How does a small protein hold on to a surface where charged, polar and nonpolar groups sit side by side? Covering nonpolar groups is usually favorable, but every polar group taken out of water needs a new partner. That is the problem posed by our target, a type II toxin-antitoxin system HicA family toxin from Methanomicrobiales.

The target sequence is: MKFPHDVPQRKVLKAPGALRFEVVRRANHIALVRNNPGGTTTPLTMPNHPKLKGPTLRSICTQAGIPREEFLRVYEQS

We begin with this 78-residue minibinder: SIKAIIKEFKKKAEKLVKEMKKAKKANPGDYDKIDDIEEEILDKLNKEFKKAQKKAGKLNEAIFDIQGDAQDEILADD

Computed backbone of the complex, before any changes:
């Protein structure tokens, strides 16, 4: 399965949002954080671009611990 | 100190960016190999980022910025 290209930012944010990532900063980059059960946190950084490319989507999945298939499923349901 | 943590992470991020640039130079047109190396280097960056945020004791904006800038350099199409 290949990541799509030129994906609108709002669609890219759906999978992290479903996994409870919250935007904490919007500047040149978007910073997101998920507060995990047990008190740990998972940070995620992505470019603040209107559209995002495949390599960026891969990086988001790796940072968030989202399997590629799960990301694509959530993206296609948007 | 927070300044020392930020400085250490920046140096590690810069080293990973240099490693990625060297890999792209060494493997021109080998997109499958470059994608694999990007994933590996982004994993290393994410591990160092998590260590730096943990040492800082809270989410630090400079550490987010350093990670975002490094991601842009690693993912750049040059």
């Amino acid at each position: 399965m290949k990541f799509p290209h030129d994906v609108p930012q709002r669609k890219v944010l759906k999978a992290p949002g479903a996994l409870r990532f919250e935007v904490v900063r919007r500047a040149n980059h978007i910073a997101l954080v998920r507060n995990n059960p047990g008190g740990t946190t998972t940070p995620l950084t992505m470019p603040n671009h209107p559209k995002l490319k495949g390599p960026t989507l891969r990086s988001i999945c790796t940072q968030a611990g989202i399997p590629r298939e799960e990301f694509l499923r959530v993206y296609e349901q948007s | 100190s927070i300044k020392a943590i930020i400085k250490e992470f920046k140096k590690k991020a810069e080293k990973l960016v240099k490693e990625m640039k060297k890999a792209k130079k060494a493997n021109p047109g080998d997109y499958d190999k470059i994608d694999d190396i990007e994933e590996e280097i982004l994993d290393k960056l994410n591990k160092e980022f998590k260590k730096a945020q943990k040492k800082a004791g809270k989410l630090n904006e400079a550490i987010f910025d350093i990670q975002g800038d490094a991601q842009d350099e690693i993912l750049a199409d040059d």

All structures and binding outcomes here are computed predictions, and none is measured in an experiment. Each design is made from the best one so far, called the template, and compared with it. The first template is the starting sequence, which has no reliable predicted placement on the target.

## Design 1: L59S

What happens when L59S puts a small polar side chain in the loop before the binder's third helix? The design is predicted to bind worse. Neither version settles convincingly on the target, so there are no contacts to explain the difference, and the leucine stays.

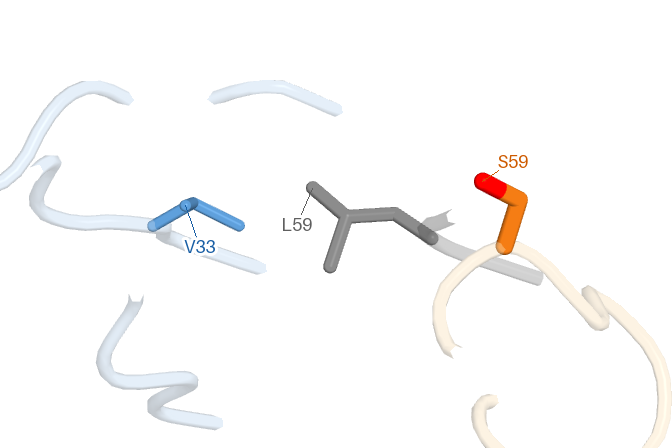
The L59S mutation, with the old side chain in gray, the new one in orange and target V33 in blue. Here and below, any dashes link polar atoms that lie close in one sampled model; the description keeps to bonds found in a majority of the models.

## Design 2: D35E, F64M and G68L

Suppose D35E lengthens an acid in helix 2, while F64M and G68L reshape helix 3: how does the binder fare? Predicted affinity decreases. Its position on the target remains uncertain, and the loss cannot be assigned to any one mutation. The template is unchanged.

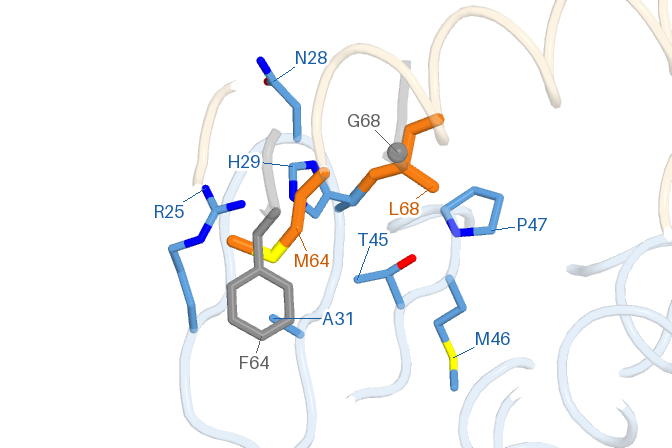
F64M and G68L, with target residues including H29, A31 and T45.

## Design 3: D35E and N46D

What if D35E is paired with N46D, also in helix 2? This is a better predicted binder, and it becomes the template.

A definite binding arrangement now appears. The binder's D46 rests against target Q63, while its E35 makes no consistent contact. N46D adds a negative charge with little change in shape, which may suit a face of the target that carries lysine and arginine. The contacts point toward position 46, but neither mutation is tested alone.

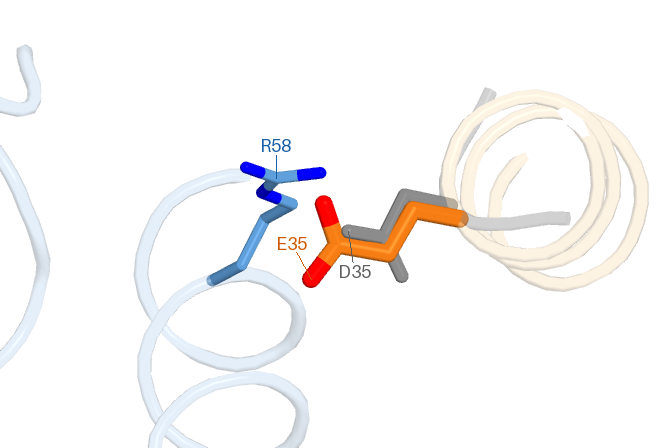
D35E, shown with target R58.

## Design 4: D46E, Q53V and G68R

How do D46E and Q53V in helix 2 combine with G68R in helix 3? The design is predicted to bind much more weakly and is set aside.

In the template, binder D46 meets target Q63, binder Q53 lies against target P43, and the backbone of binder G68 hydrogen-bonds to target H29. After the mutations, the binder cannot be placed reliably. Arginine may crowd a spot where glycine allows a close approach, though the longer acid or the branched valine could also be responsible.

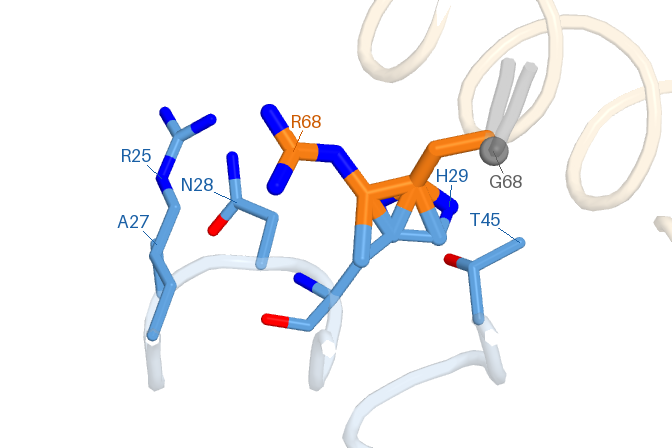
G68R, with target R25, A27, N28, H29 and T45.

## Design 5: F64M

What does F64M do by itself in helix 3? Predicted affinity is about the same, and the template keeps phenylalanine.

The ring lies against target A31 and P43, whereas the flexible methionine only grazes target R25, A31 and T45. Elsewhere, binder E38 gains a salt bridge to target K53, and binder E38 and L42 both reach target P55. These gains may offset the looser local fit.

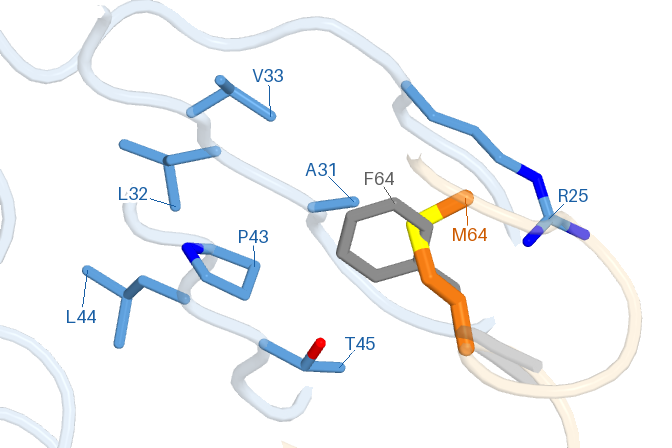
F64M, with target residues including R25, A31, P43 and T45.

## Design 6: L42I

Does moving one methyl group matter, as L42I does in helix 2? The result is a poorer predicted binder, so leucine is retained.

Binder L42 sits against target S59, and with isoleucine the docking becomes uncertain. The two side chains are equal in size, which suggests that shape matters here: isoleucine branches closer to the backbone and is less comfortable in a helix.

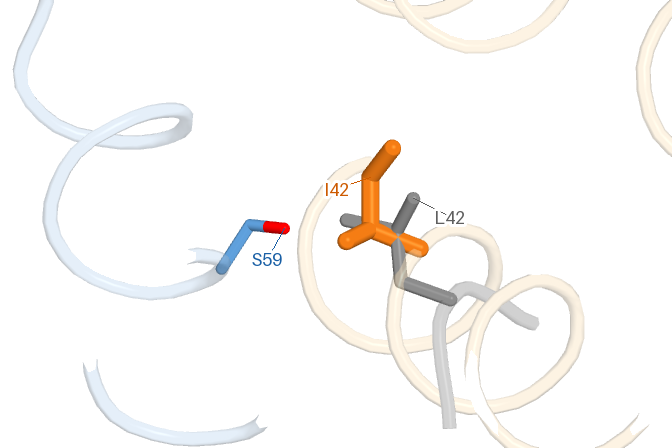
L42I, shown with target S59.

## Design 7: F49W

What about a larger aromatic group in helix 2, through F49W? Predicted affinity falls, and the template stands.

Binder F49 leans on target P43, a common pairing of an aromatic ring with proline's nonpolar ring. Tryptophan can make such contacts too, yet this design has no dependable placement. Perhaps the space is too tight for its two fused rings.

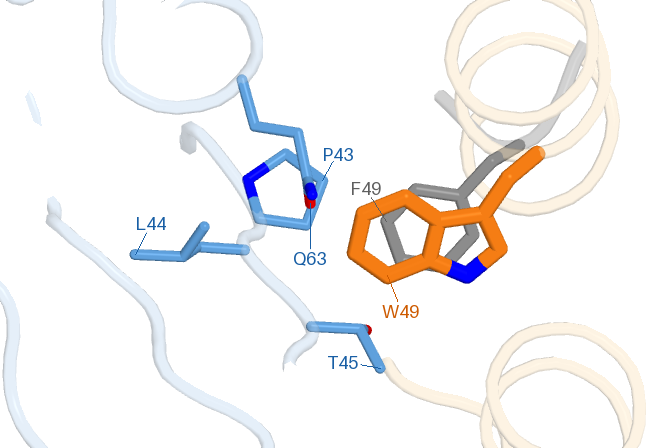
F49W, with target P43, L44, T45 and Q63.

## Design 8: K50W and L75F

How does the binder respond to K50W in helix 2 and L75F in helix 3? It is predicted to bind far worse, and neither mutation is kept.

Binder K50 touches target P43 and hydrogen-bonds to the backbone of target Q63. Binder L75 fits against target P55 and T56, with its backbone bonded to target K53. The aromatic pair leaves no clear binding arrangement. Losing lysine's hydrogen bond or adding rigid bulk at either position could explain this.

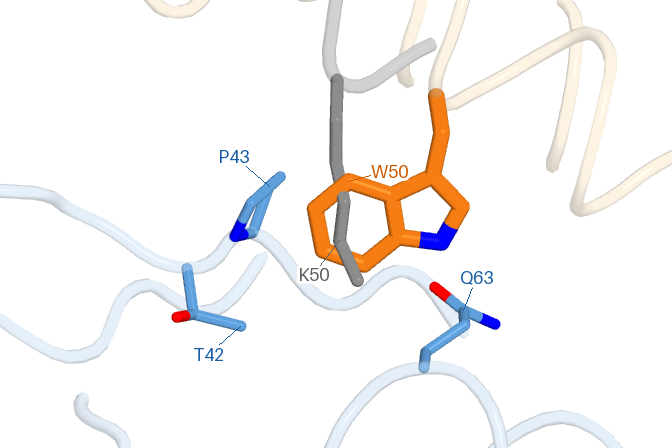
K50W, with target T42, P43 and Q63.

## Design 9: Q53I

What follows when Q53I makes a position late in helix 2 nonpolar? Predicted affinity is essentially unchanged, and glutamine remains.

Binder Q53 lies against target P43, which isoleucine only brushes. Greater hydrophobicity probably earns little when the shorter side chain covers so little of the target.

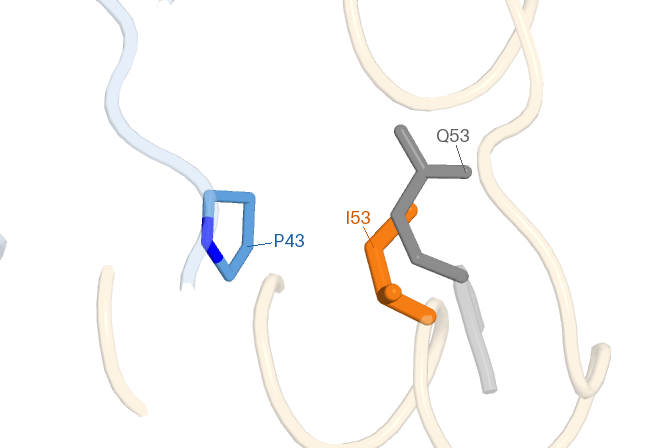
Q53I, shown with target P43.

## Design 10: D72N

What is the effect of removing a charge from helix 3 with D72N? The design is predicted to bind more tightly and takes over as the template.

The aspartate touches and hydrogen-bonds to target H29, while the asparagine bonds to the backbone of target N28. An amide can donate a hydrogen bond, which a carboxylate cannot, and this may favor the new arrangement.

The wider interface shifts too. Binder E38 gains a salt bridge to target K53 and joins binder L42 against target P55. Binder K50 leaves target P43, and binder G68 loses its bond to target H29.

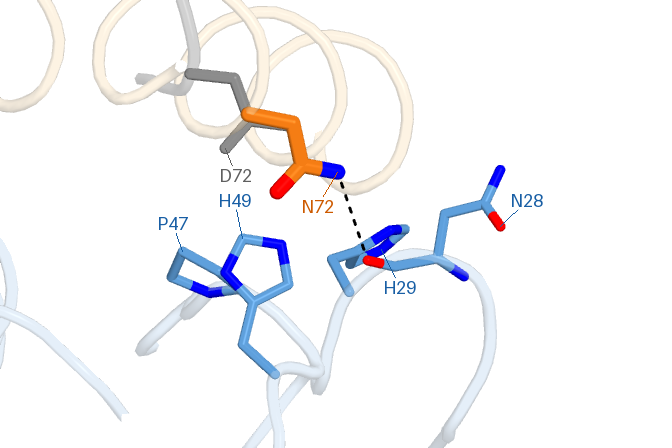
D72N, with target N28, H29, P47 and H49.

## Design 11: N60L and F64M

What do N60L and F64M do together at the start of helix 3? Predicted affinity decreases sharply, and the pair is dropped.

In the template, binder N60 has no lasting contact, and binder F64 covers target A31 and P43. The new design has no trustworthy position on the target. Since F64M alone makes little difference on an earlier template, the cause could be the leucine, the combination or the changed background. The contacts do not settle it.

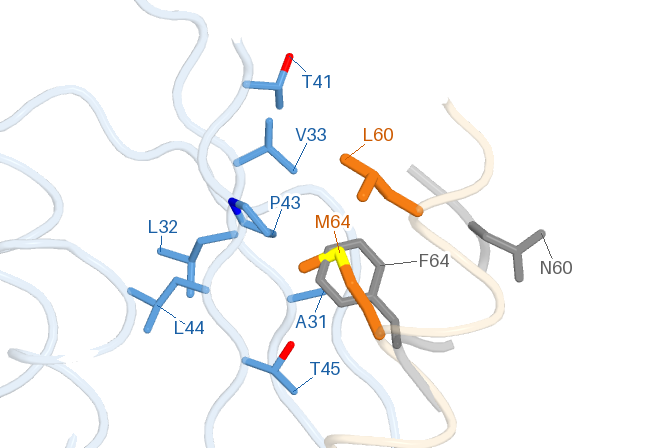
F64M and N60L, with target residues including A31, V33, T41 and P43.

## Design 12: F49L

What happens when F49L swaps the ring in helix 2 for an aliphatic side chain? We get a much poorer predicted binder, so phenylalanine stays.

Leucine still contacts target P43, but in helix 3, binder D65 leaves target H29 and binder N72 loses its bond to the backbone of target N28. With both tryptophan and leucine faring worse, a reasonable inference is that phenylalanine's particular size and shape help seat the whole binder.

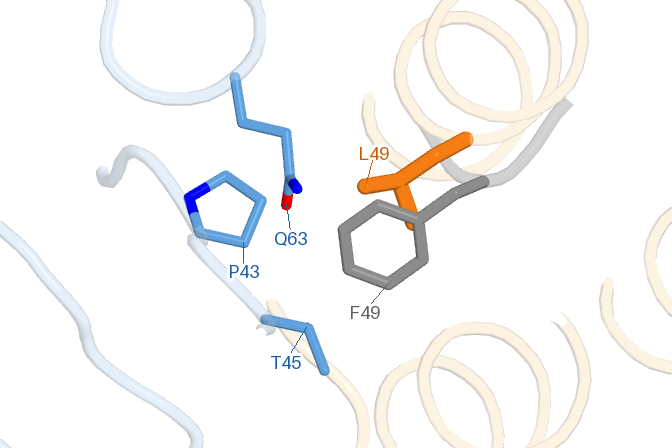
F49L, with target P43, T45 and Q63.

## Design 13: L59S, F64M and Q67N

Where does L59S in the loop lead when joined by F64M and Q67N in helix 3? Predicted affinity increases, and all three enter the template.

Binder position 59 trades nonpolar contact with target V33 and P43 for backbone and side-chain hydrogen bonds to target T41. Binder M64 keeps phenylalanine's contacts with target A31 and P43 and adds V33 and T45. Binder N67 hydrogen-bonds to target T45, which glutamine simply rests against.

Further away, binder D46 moves from target Q63 to T62 and bonds to target S59, while binder Q53 meets target P43. Hydrogen bonds from binder K50 to target Q63 and from binder E61 to target R25 disappear.

Neither L59S nor F64M helps alone on earlier templates, so context seems to matter. Methionine may use room that leucine vacates near target V33, but no single mutation can take the credit.

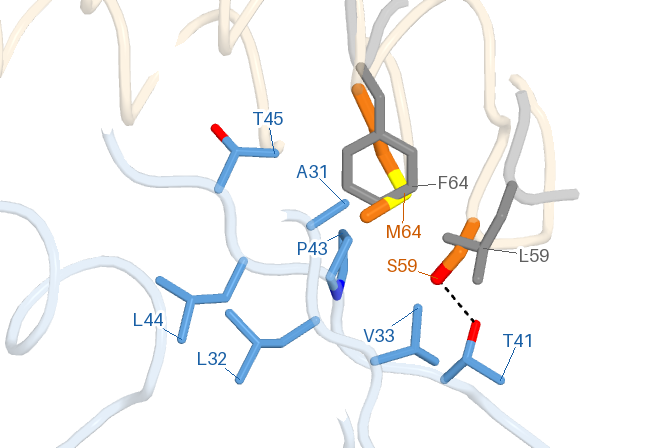
F64M and L59S, with target residues including A31, V33, T41, P43 and T45.

## Design 14: N72I

How does a hydrocarbon compare with an amide in helix 3, as in N72I? The design is predicted to bind more weakly, and asparagine is kept.

Both side chains touch target P47. Isoleucine also lies against target N28 and H29, but cannot make asparagine's hydrogen bond to the N28 backbone. The extra packing apparently does not repay the lost bond.

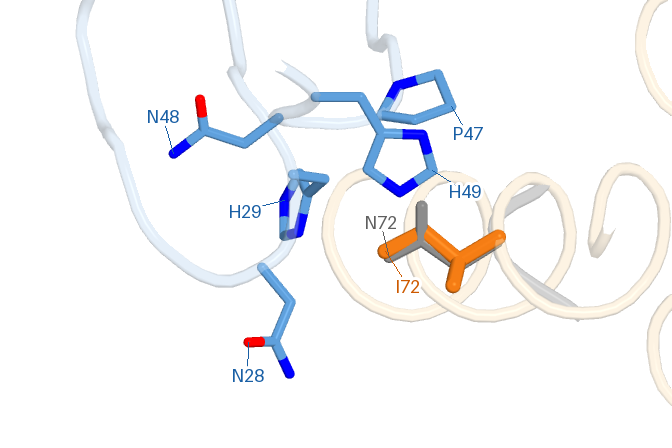
N72I, with target residues including N28, H29 and P47.

## Design 15: K58Q, E61W and Q71H

What comes of K58Q in the loop with E61W and Q71H in helix 3? This design is predicted to bind much worse, leaving the template as it is.

Binder K58 and E61 only skim target T41 and R25, respectively. Binder Q71 is closely engaged, hydrogen-bonding to the backbone of target T45 and M46 and to the T45 side chain. With the mutations, the placement becomes unreliable. Histidine's shorter, stiffer reach is a plausible cause, although the other two changes cannot be excluded.

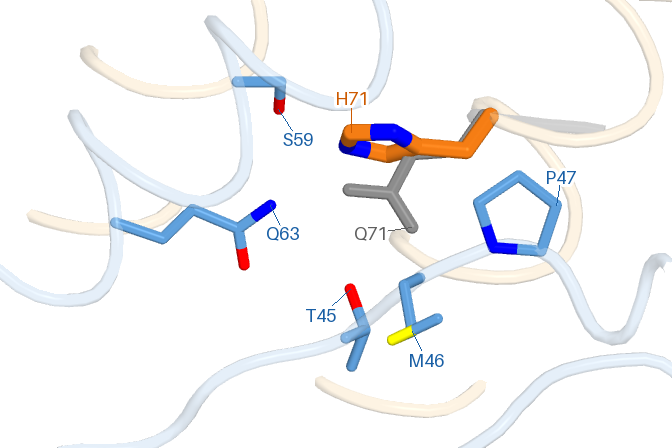
Q71H, with target residues including T45, M46 and P47.

## Design 16: N60L

What does N60L do alone, at the start of helix 3? It gives a better predicted binder and is carried forward.

Asparagine has no persistent partner on the target, whereas leucine settles against target T41 and P43. Covering their nonpolar surfaces seems to outweigh the loss of binder S59's side-chain bond to target T41. Design 11 also contains L60 and M64, but lacks binder S59 and N67, so the value of this pair appears to depend on its neighbors.

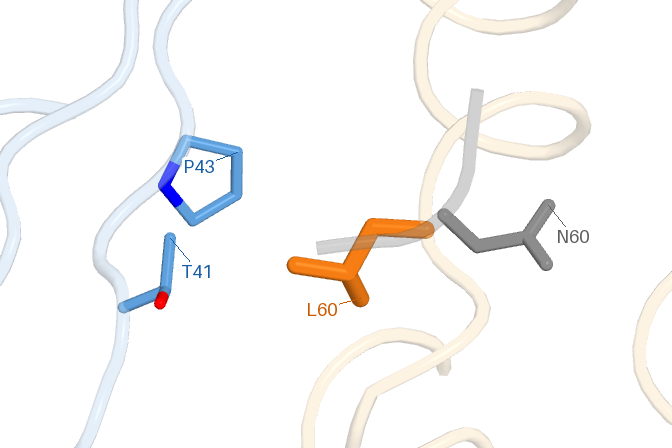
N60L, with target T41 and P43.

## Design 17: D46N, L60I and N67Q

What do three conservative mutations add up to, D46N in helix 2 with L60I and N67Q in helix 3? Predicted affinity decreases, and none is adopted.

Binder position 46 loses its hydrogen bond to target S59 and only grazes target T62 and Q63. Binder I60 keeps target P43 but loses T41. Binder Q67 gives up the bond to target T45 for glancing contact with T45 and Q63. A new salt bridge from binder E39 to target R58 apparently fails to compensate, and the three costs cannot be separated.

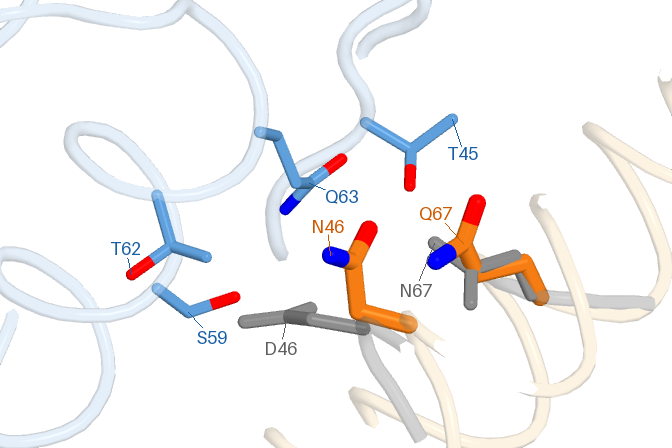
D46N and N67Q, with target T45, S59, T62 and Q63.

## What this target asks of a binder

The best overall is design 16, which carries D35E, N46D, L59S, N60L, F64M, Q67N and D72N. It is predicted to bind far better than the start, with a confidently modelled interface.

Its sequence is: SIKAIIKEFKKKAEKLVKEMKKAKKANPGDYDKIEDIEEEILDKLDKEFKKAQKKAGKSLEAIMDINGDAQNEILADD

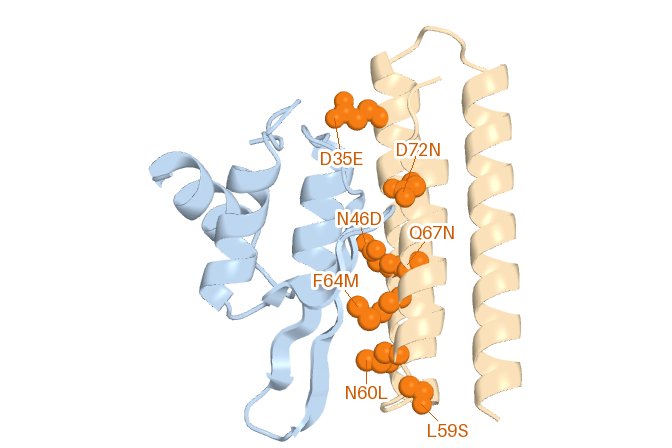
The whole final complex, with the target in pale blue, the binder in pale orange and side chains that differ from the start as orange spheres.

Along the target's helix, the predictions favor acids around a nonpolar contact. Binder E38 and D77 pair with target K53, binder D43 pairs with target R58, and binder D46 hydrogen-bonds to target S59. Among them, binder L42 covers target P55 and S59, and binder L75 meets target P47, K53 and T56.

Over the target's strands, they favor nonpolar side chains of well-matched shape. Binder F49, L60 and M64 gather around target P43, with the last two favored in the company of binder S59 and N67. Beside this patch they favor amides: binder N67 and Q71 for target T45 and the adjoining backbone, and binder N72 for the backbone of target N28.

The predictions argue against resizing binder F49, moving the branch of L42, or trading N72's hydrogen bond for hydrophobic contact. They also suggest caution with bulky additions at the interface, though most of that evidence comes from combined mutations.